The target is an archaeal DNA/RNA-binding protein containing an Alba-like domain.

Target sequence: MQFTTQNAPEVMIKARGKFIARAVDVAEVASKRFLENNVEVKNLKIDSEEFENKEGKKVRVSTIEITLAKK

Starting antibody Fv, numbered sequentially along each chain: VH: QVQLQQSGPRLVRPSQTLSLTCAISGDSGIKLLVIESWIRQSPSRGLEWLGRTVPKLPQLDDYAVSVKSRITVNPDTSRNQFTLQLNSVTPEDTALYYCAREDFLVGDTYEVKFYWGQGTLVTVSS VL: QSALTQPASVSGSPGQSITISCTGTSSDIGGYNFVSWYQQHPDKAPKVLLYEVSKRPSGVSSRFSGSKSGNTASLTISGLQAEDQADYHCSSFDSTSHVVFGGGTKLTVL

The predicted pose of the binder on its target:
Amino acid sequence: MQFTTQNAPEVMIKARGKFIARAVDVAEVASKRFLENNVEVKNLKIDSEEFENKEGKKVRVSTIEITLAKK
Amino acid sequence: QVQLQQSGPRLVRPSQTLSLTCAISGDSGIKLLVIESWIRQSPSRGLEWLGRTVPKLPQLDDYAVSVKSRITVNPDTSRNQFTLQLNSVTPEDTALYYCAREDFLVGDTYEVKFYWGQGTLVTVSS
Amino acid sequence: QSALTQPASVSGSPGQSITISCTGTSSDIGGYNFVSWYQQHPDKAPKVLLYEVSKRPSGVSSRFSGSKSGNTASLTISGLQAEDQADYHCSSFDSTSHVVFGGGTKLTVL
């Protein structure tokens, strides 16, 4: 699970595979803790990525990208 | 067990920058989110929230209106610390300064742990 | 000139219950459920007793309870003990998610 802050007015929470639930939890806690009026989920992107692992097999994992912004 | 240890000068002259450091030791567990804050206390104004940083979500950083033009709160996760800088101080900035941290923990139940530093009395005078 | 209003002092005898009030506006206590209470002994940092109106952090005695109605939050301390003698502060988020504090209440245990 990764957290990135590429653009100052927005924060993106990116995660894949088993860390997707954790990313949702972080977004929910941040939303609630900072009053629902001040922070919102601006965008939600669900996708997948394919990799070749050490054994040469292609694996596919789900990904999520949650964008939080001040209202 | 987490402990917050403050350091920095106790006497600062007017117009200078007040810099304080809050060093963090120990471990509270696996954290979803951390909020790091500075609060000051004086006899005339009581407790006064100055600002916060949210290292994983810096968009949520914010500062009290009364100090917003002069203040910076900076995380330093590589050194397990965070800092306060307050520019252009006056005698009205004389106060007992506290750092504080809130840890939102991973688990089956919502759990938040709260930690405060020991306080640093800062006097601003000539 | 605190944003939240607390009585300057309250007193009680060992074993009694007391309540400390914290009054704000619809823009802070009345509009949100983010009231916190702090206990502060002389020369010590504040300690969080309650957050989100009524939630106790681990390690805080169940003798401390909280509630709110309208624009007023309340801290109730039951079974008063000598070590409860301290200053008590309240705080709330306001509509900009900044933190505002009450002026504090000195509790004397007689």

All structures and binding outcomes here are predictions from modeled complexes, not measurements.

## Candidate 1

Heavy Ile30Trp/Val106Tyr is predicted to be about neutral for binding relative to the start. Heavy Trp30 rests against target Arg22, which the isoleucine only grazed, while position 106 trades Arg22 for target Asp25 and Val29. Heavy Leu32 loses target Arg22 and heavy Leu57 loses target Ile13, so gains and losses may cancel. The start is kept.

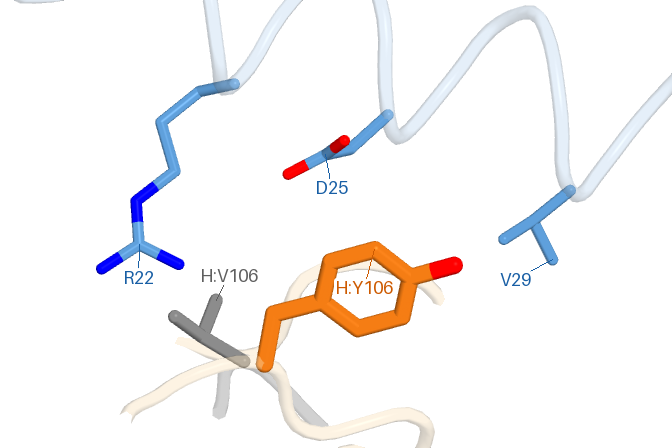
Heavy Val106Tyr, with the old side chain gray and the new one orange, beside target Arg22, Asp25 and Val29 in blue. Only one of the repeated predictions is pictured each time, with dashes for its possible hydrogen bonds; the text goes by what most predictions agree on, which may be fewer bonds.

## Candidate 2

Modeling suggests that, with heavy Leu57Ala/Phe104Leu, the binder loses affinity. In the start, heavy Leu57 lies against target Val11 and Ile13, and heavy Phe104 covers target Val29 and Arg33. Shrinking both probably costs hydrophobic packing, though the variant has no reliable pose to inspect. Neither edit is kept.

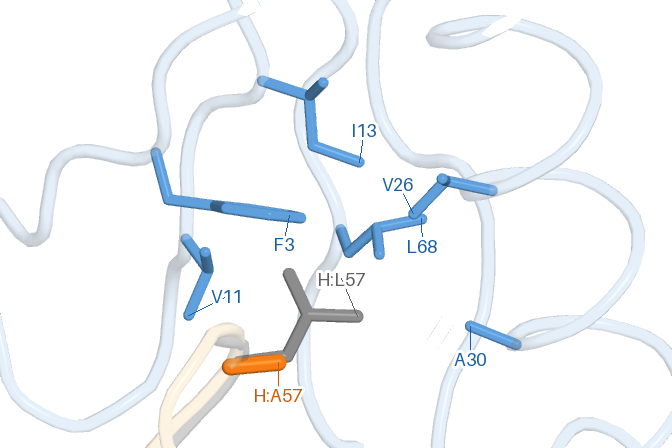
Heavy Leu57Ala among target Phe3, Val11, Ile13 and Leu68.

## Candidate 3

The variant with heavy Leu32Arg/Leu57Arg and light Asp94Tyr is expected to bind more weakly, and is dropped. Heavy Leu32 sat on target Arg22, Asp25 and Val26, and heavy Leu57 on target Val11 and Ile13; light Asp94 had no consistent partner. Long, charged arginines may fit poorly where the leucines packed, but the new pose is too uncertain to say.

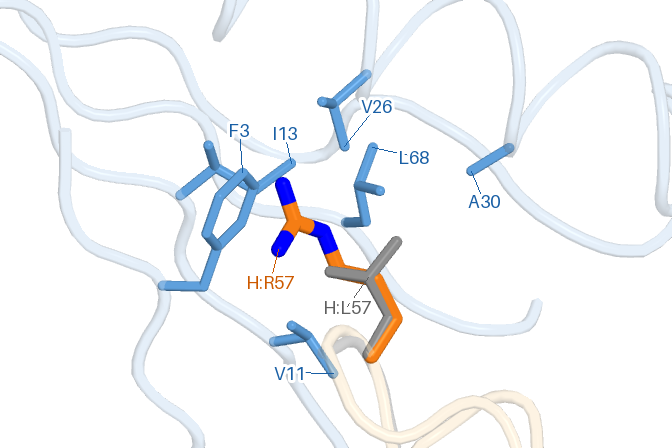
Heavy Leu57Arg, laid onto the earlier design's pose, near target Phe3, Val11, Ile13 and Leu68.

## Candidate 4

The light Thr96Ser/Ser97Val variant gains predicted affinity and becomes the best design so far. Light Val97 keeps the serine's contact with target Phe34 and adds target Leu35, while position 96 gives up a glancing contact with target Asn38. Heavy Leu33 also settles onto target Val29. The added nonpolar contact may help, but the two edits cannot be separated.

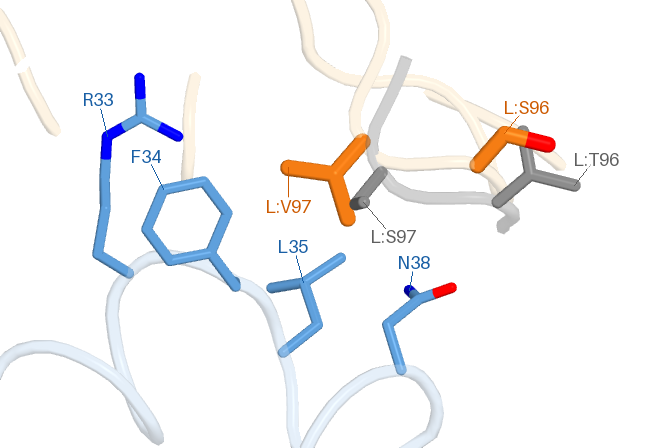
Light Thr96Ser/Ser97Val beside target Arg33, Phe34, Leu35 and Asn38.

## Candidate 5

If the binder takes on heavy Ile35Leu/Phe104Met, its engagement is predicted to be impaired. Heavy Ile35 spanned target Arg33 and Phe34, but leucine reaches only Phe34. Heavy Met104 merely brushes target Val29 and Arg33, where the ring lay. The pose shifts and several other heavy-chain contacts go, suggesting that shape matters against this helix as well as hydrophobicity. Both edits are dropped.

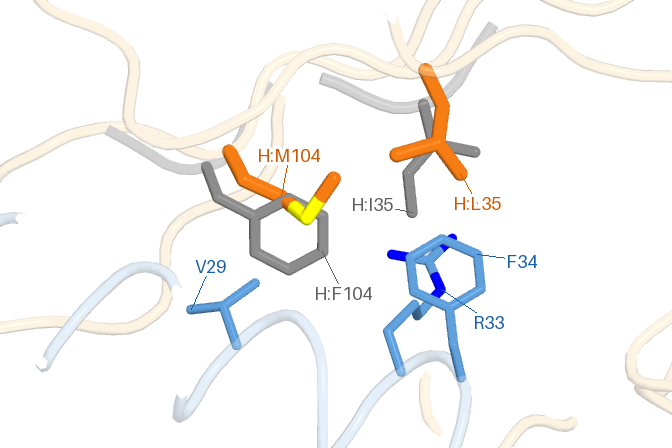
Heavy Ile35Leu/Phe104Met with target Val29, Arg33 and Phe34.

## Candidate 6

With heavy Ile30Asp/Gln59Phe, the modeled complex is far tighter than that of the best design so far, and both edits carry forward. Heavy Asp30 turns a marginal contact with target Arg22 into a salt bridge. Heavy Gln59 touched target Glu10 and Val11; phenylalanine keeps these and extends over target Pro9, Leu68, Ala69 and Lys70. Charge pairing on the helix and a broad ring across the strands could both contribute.

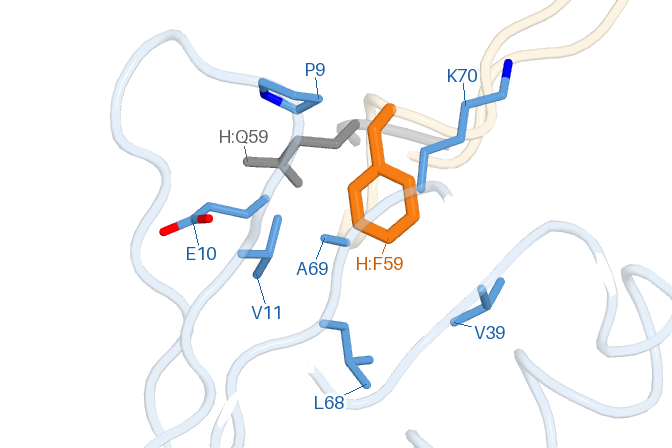
Heavy Gln59Phe with target Pro9, Glu10, Val11, Leu68, Ala69 and Lys70.

## Candidate 7

Light Tyr32Trp/Phe93Tyr is predicted to be strongly detrimental, and is dropped. Light Trp32 still meets target Leu35, but light Tyr93 only grazes target Arg33, where phenylalanine engaged both Arg33 and Leu35. Heavy Ile35 also loses target Arg33. The extra hydroxyl may be hard to accommodate, although the bulkier tryptophan could share the blame.

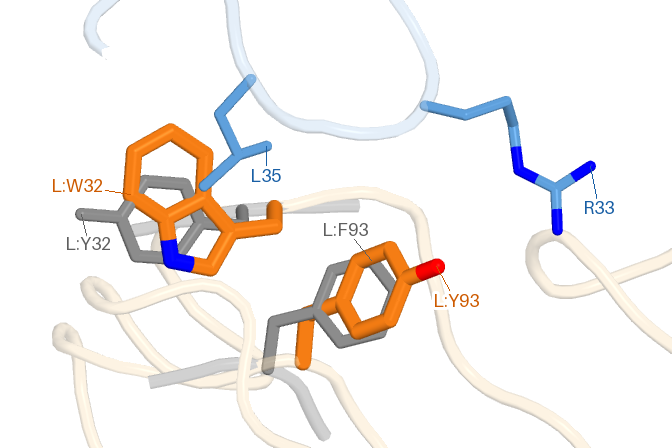
Light Tyr32Trp/Phe93Tyr beside target Arg33 and Leu35.

## Candidate 8

Modeling suggests that light Tyr32His/Val97Leu costs affinity, so neither edit stays. Light His32 retains target Leu35, and light Leu97 adds target Asn38 to the valine's Phe34 and Leu35. The contacts do not explain the loss.

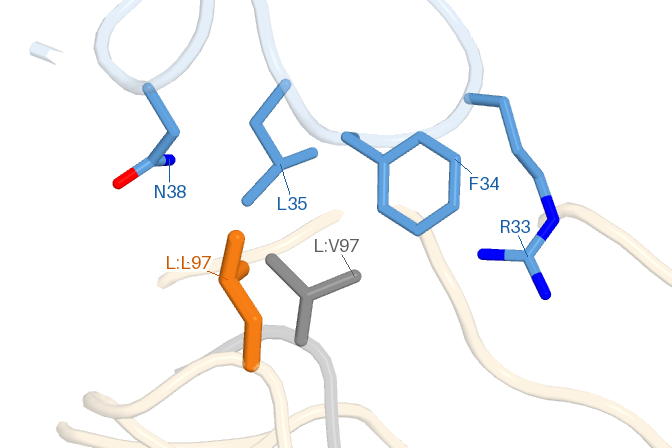
Light Val97Leu near target Arg33, Phe34, Leu35 and Asn38.

## Candidate 9

The heavy Ile35Leu/Arg52Glu/Phe104His variant is expected to bind far more weakly, and is dropped. Heavy Arg52 sat close to the like-charged target Arg33, but also lay against target Phe34. Glutamate hardly reaches either and forms no salt bridge. Heavy Leu35 and His104 both lose target Arg33, so any electrostatic relief seems outweighed by lost packing.

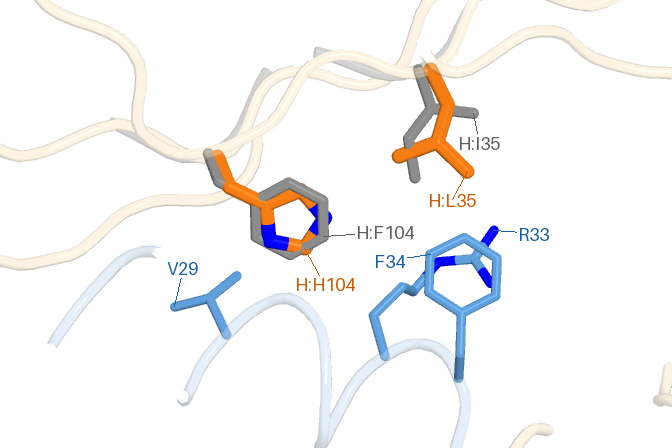
Heavy Ile35Leu/Phe104His with target Val29, Arg33 and Phe34.

## Candidate 10

The variant with heavy Phe59Leu and light Tyr32Met/Val97Trp loses a great deal of predicted affinity, and is dropped. It removes the heavy-chain ring spanning the target strands and replaces light-chain residues that met target Phe34 and Leu35. Reduced coverage and crowding by tryptophan are both plausible, but no dependable pose emerges to distinguish them.

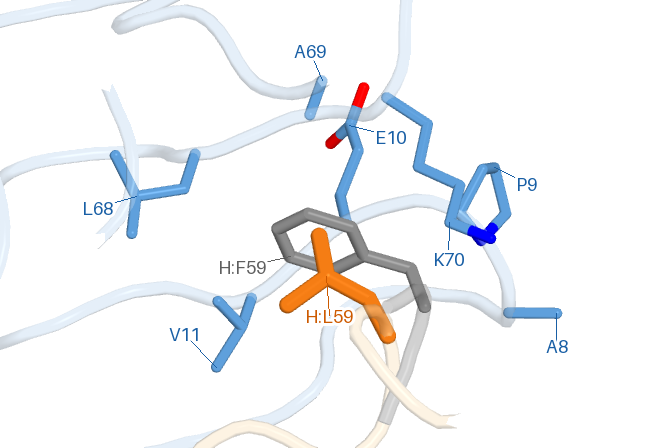
Heavy Phe59Leu near target Pro9, Glu10, Val11, Leu68, Ala69 and Lys70.

## Candidate 11

If the binder takes on heavy Ile35Val and light Phe34Leu, its engagement is predicted to suffer. Heavy Val35 keeps target Phe34 and light Leu34 keeps target Leu35, but both smaller side chains lose target Arg33. Packing around that arginine again appears valuable. Neither edit is kept.

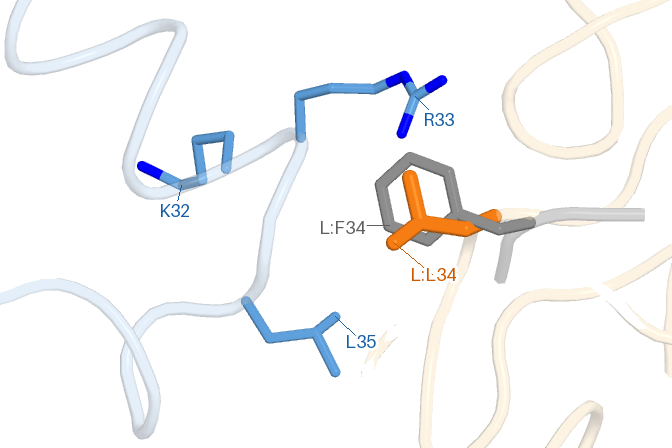
Light Phe34Leu beside target Lys32, Arg33 and Leu35.

## Candidate 12

With heavy Lys56Arg and light Phe34Met/Val97Thr, the modeled complex is about as tight as that of the best design so far, which stays in place. Heavy Arg56 rests on target Phe3 as lysine did. Light Met34 loosens its hold on target Arg33 and Leu35, while light Thr97 keeps target Phe34 and Leu35 and adds Asn38. That addition, with new packing of heavy Asp30 against target Arg22, may compensate.

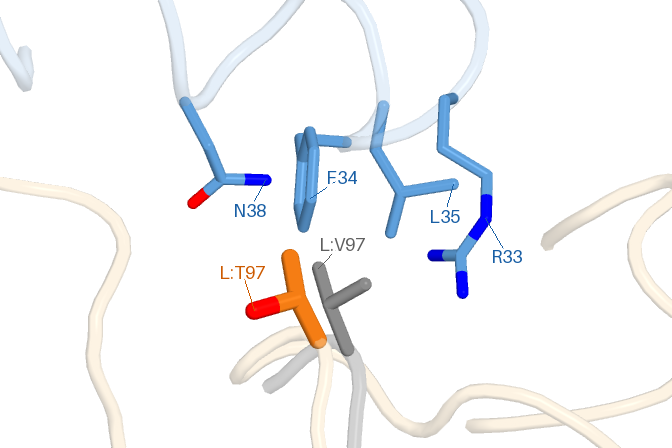
Light Val97Thr with target Arg33, Phe34, Leu35 and Asn38.

## Candidate 13

Heavy Ile35Tyr/Lys56Val is predicted to be strongly detrimental, and is dropped. Heavy Tyr35 still contacts target Arg33 and Phe34, and heavy Val56 still meets target Phe3, though heavy Val106 loses target Arg22. These contacts hardly account for so large a fall; tyrosine may be too bulky for the isoleucine's space.

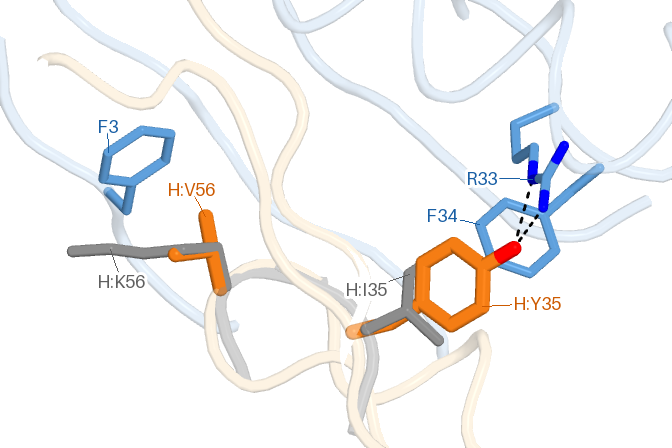
Heavy Ile35Tyr/Lys56Val with target Phe3, Arg33 and Phe34.

## Candidate 14

Modeling suggests that the binder loses affinity with heavy Lys56Asn/Phe59Ile/Val106Leu. Heavy Asn56 retains target Phe3, but heavy Ile59 falls short of target Leu68 and Lys70. Heavy Leu106 leaves target Arg22 and only skims Asp25. Thinner coverage of strands and helix is a reasonable explanation, and the edits are dropped.

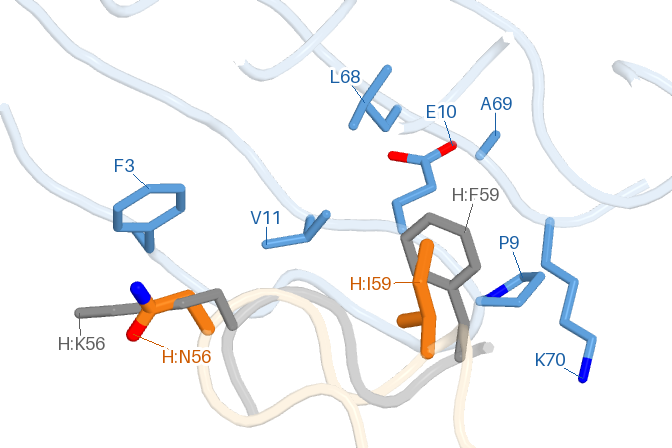
Heavy Lys56Asn/Phe59Ile near target Phe3, Pro9, Val11, Leu68 and Lys70.

## Candidate 15

All told, the variant with heavy Lys56Gly and light Phe34Tyr/Phe93Leu is expected to bind about the same, and is not adopted. Heavy Gly56 largely gives up target Phe3, and light Leu93 keeps target Arg33 but loses Leu35. Light Tyr34 preserves the ring's packing and adds a hydrogen bond to the backbone of target Lys32, perhaps offsetting those losses.

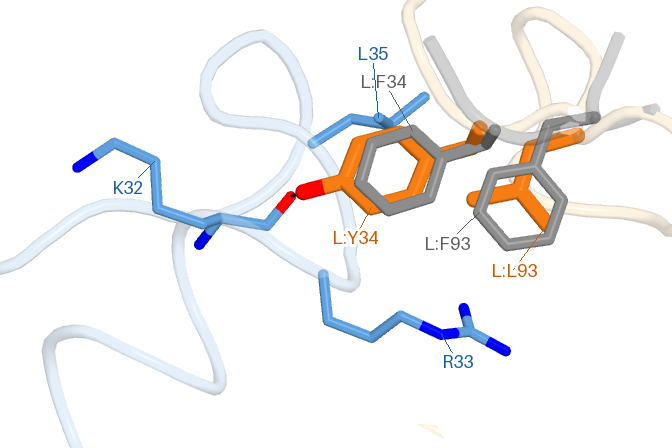
Light Phe34Tyr/Phe93Leu beside target Lys32, Arg33 and Leu35.

## Candidate 16

The variant with heavy Tyr110Ile and light Phe93Leu/Val97Ser gains predicted affinity and becomes the best design so far. Each position keeps its target partners: Val29 for heavy Ile110, Arg33 and Leu35 for light Leu93, and Phe34 and Leu35 for light Ser97.

The gains are nearby. The backbone of light Ser95 hydrogen-bonds to target Asn37 and Asn38, and light Phe34 reaches target Lys32. Smaller side chains may let the light-chain loops seat better, though no single edit can be credited. Light position 97 is back to its starting serine, so valine appears dispensable in this setting.

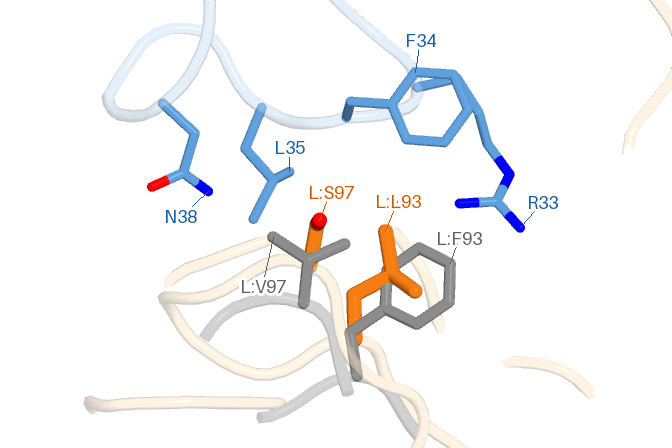
Light Phe93Leu/Val97Ser with target Arg33, Phe34, Leu35 and Asn38.

## Candidate 17

If the binder takes on heavy Leu32Phe/Phe59Ile and light Leu93Asp, its engagement is predicted to be severely impaired. Heavy Phe32 adds target Val29, but heavy Ile59 loses target Glu10, Leu68 and Ala69 while gaining a backbone hydrogen bond to Lys70. Light Asp93 exchanges packing against target Arg33 and Leu35 for a salt bridge with Arg33, and heavy Ile35 loses that arginine. The bridge may not repay the lost packing and the cost of desolvating a carboxylate. The edits are dropped.

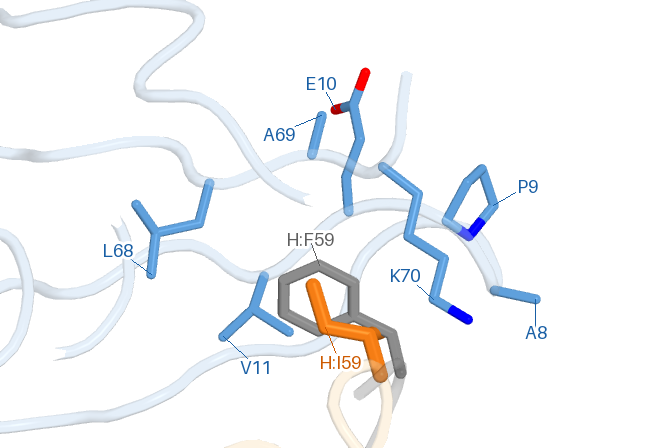
Heavy Phe59Ile among target Pro9, Glu10, Val11, Leu68, Ala69 and Lys70.

## The resulting design

Candidate 16 is the best overall, with far better predicted binding than the start. It carries heavy Ile30Asp/Gln59Phe/Tyr110Ile and light Phe93Leu/Thr96Ser.

Final sequence: VH: QVQLQQSGPRLVRPSQTLSLTCAISGDSGDKLLVIESWIRQSPSRGLEWLGRTVPKLPFLDDYAVSVKSRITVNPDTSRNQFTLQLNSVTPEDTALYYCAREDFLVGDTIEVKFYWGQGTLVTVSS VL: QSALTQPASVSGSPGQSITISCTGTSSDIGGYNFVSWYQQHPDKAPKVLLYEVSKRPSGVSSRFSGSKSGNTASLTISGLQAEDQADYHCSSLDSSSHVVFGGGTKLTVL

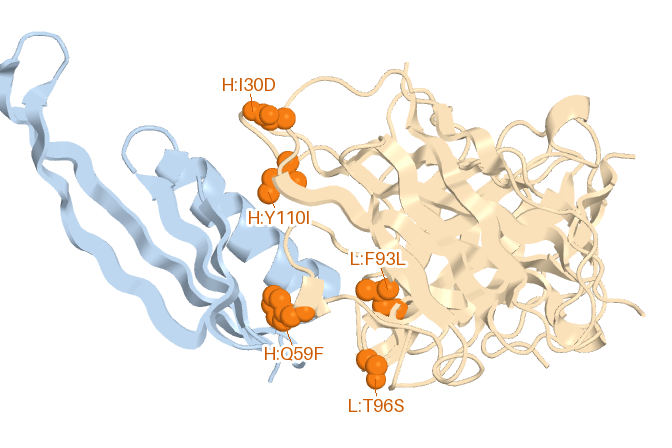
The final complex, with the target pale blue, the binder pale orange and side chains that differ from the start as orange spheres.

## What this target wants

The predictions favor phenylalanine at heavy 59, spread across the target strands, and aspartate at heavy 30, paired with target Arg22. Together they give the largest predicted gain. Every variant with leucine or isoleucine at heavy 59 fares worse, although always alongside other edits.

Around target Val29, Arg33 and Phe34, the models favor close nonpolar packing from heavy Ile35 and Phe104, with heavy Glu102 supplying the salt bridge to Arg33. The leucines at heavy 32 and 57 also appear worth keeping. Toward target Leu35, the preferred light chain has tyrosine at 32, phenylalanine at 34, leucine or phenylalanine at 93 and a small residue at 97, with the backbone of light Ser95 reaching target Asn37 and Asn38. Heavy 56 tolerates arginine or glycine, and light 34 methionine or tyrosine, in the combinations tried.

The predictions disfavor combinations that reshape heavy 35, replace phenylalanine at heavy 59 or 104, or enlarge light 97 beyond valine. They also disfavor those that give up packing around target Arg33 while placing another acid beside it.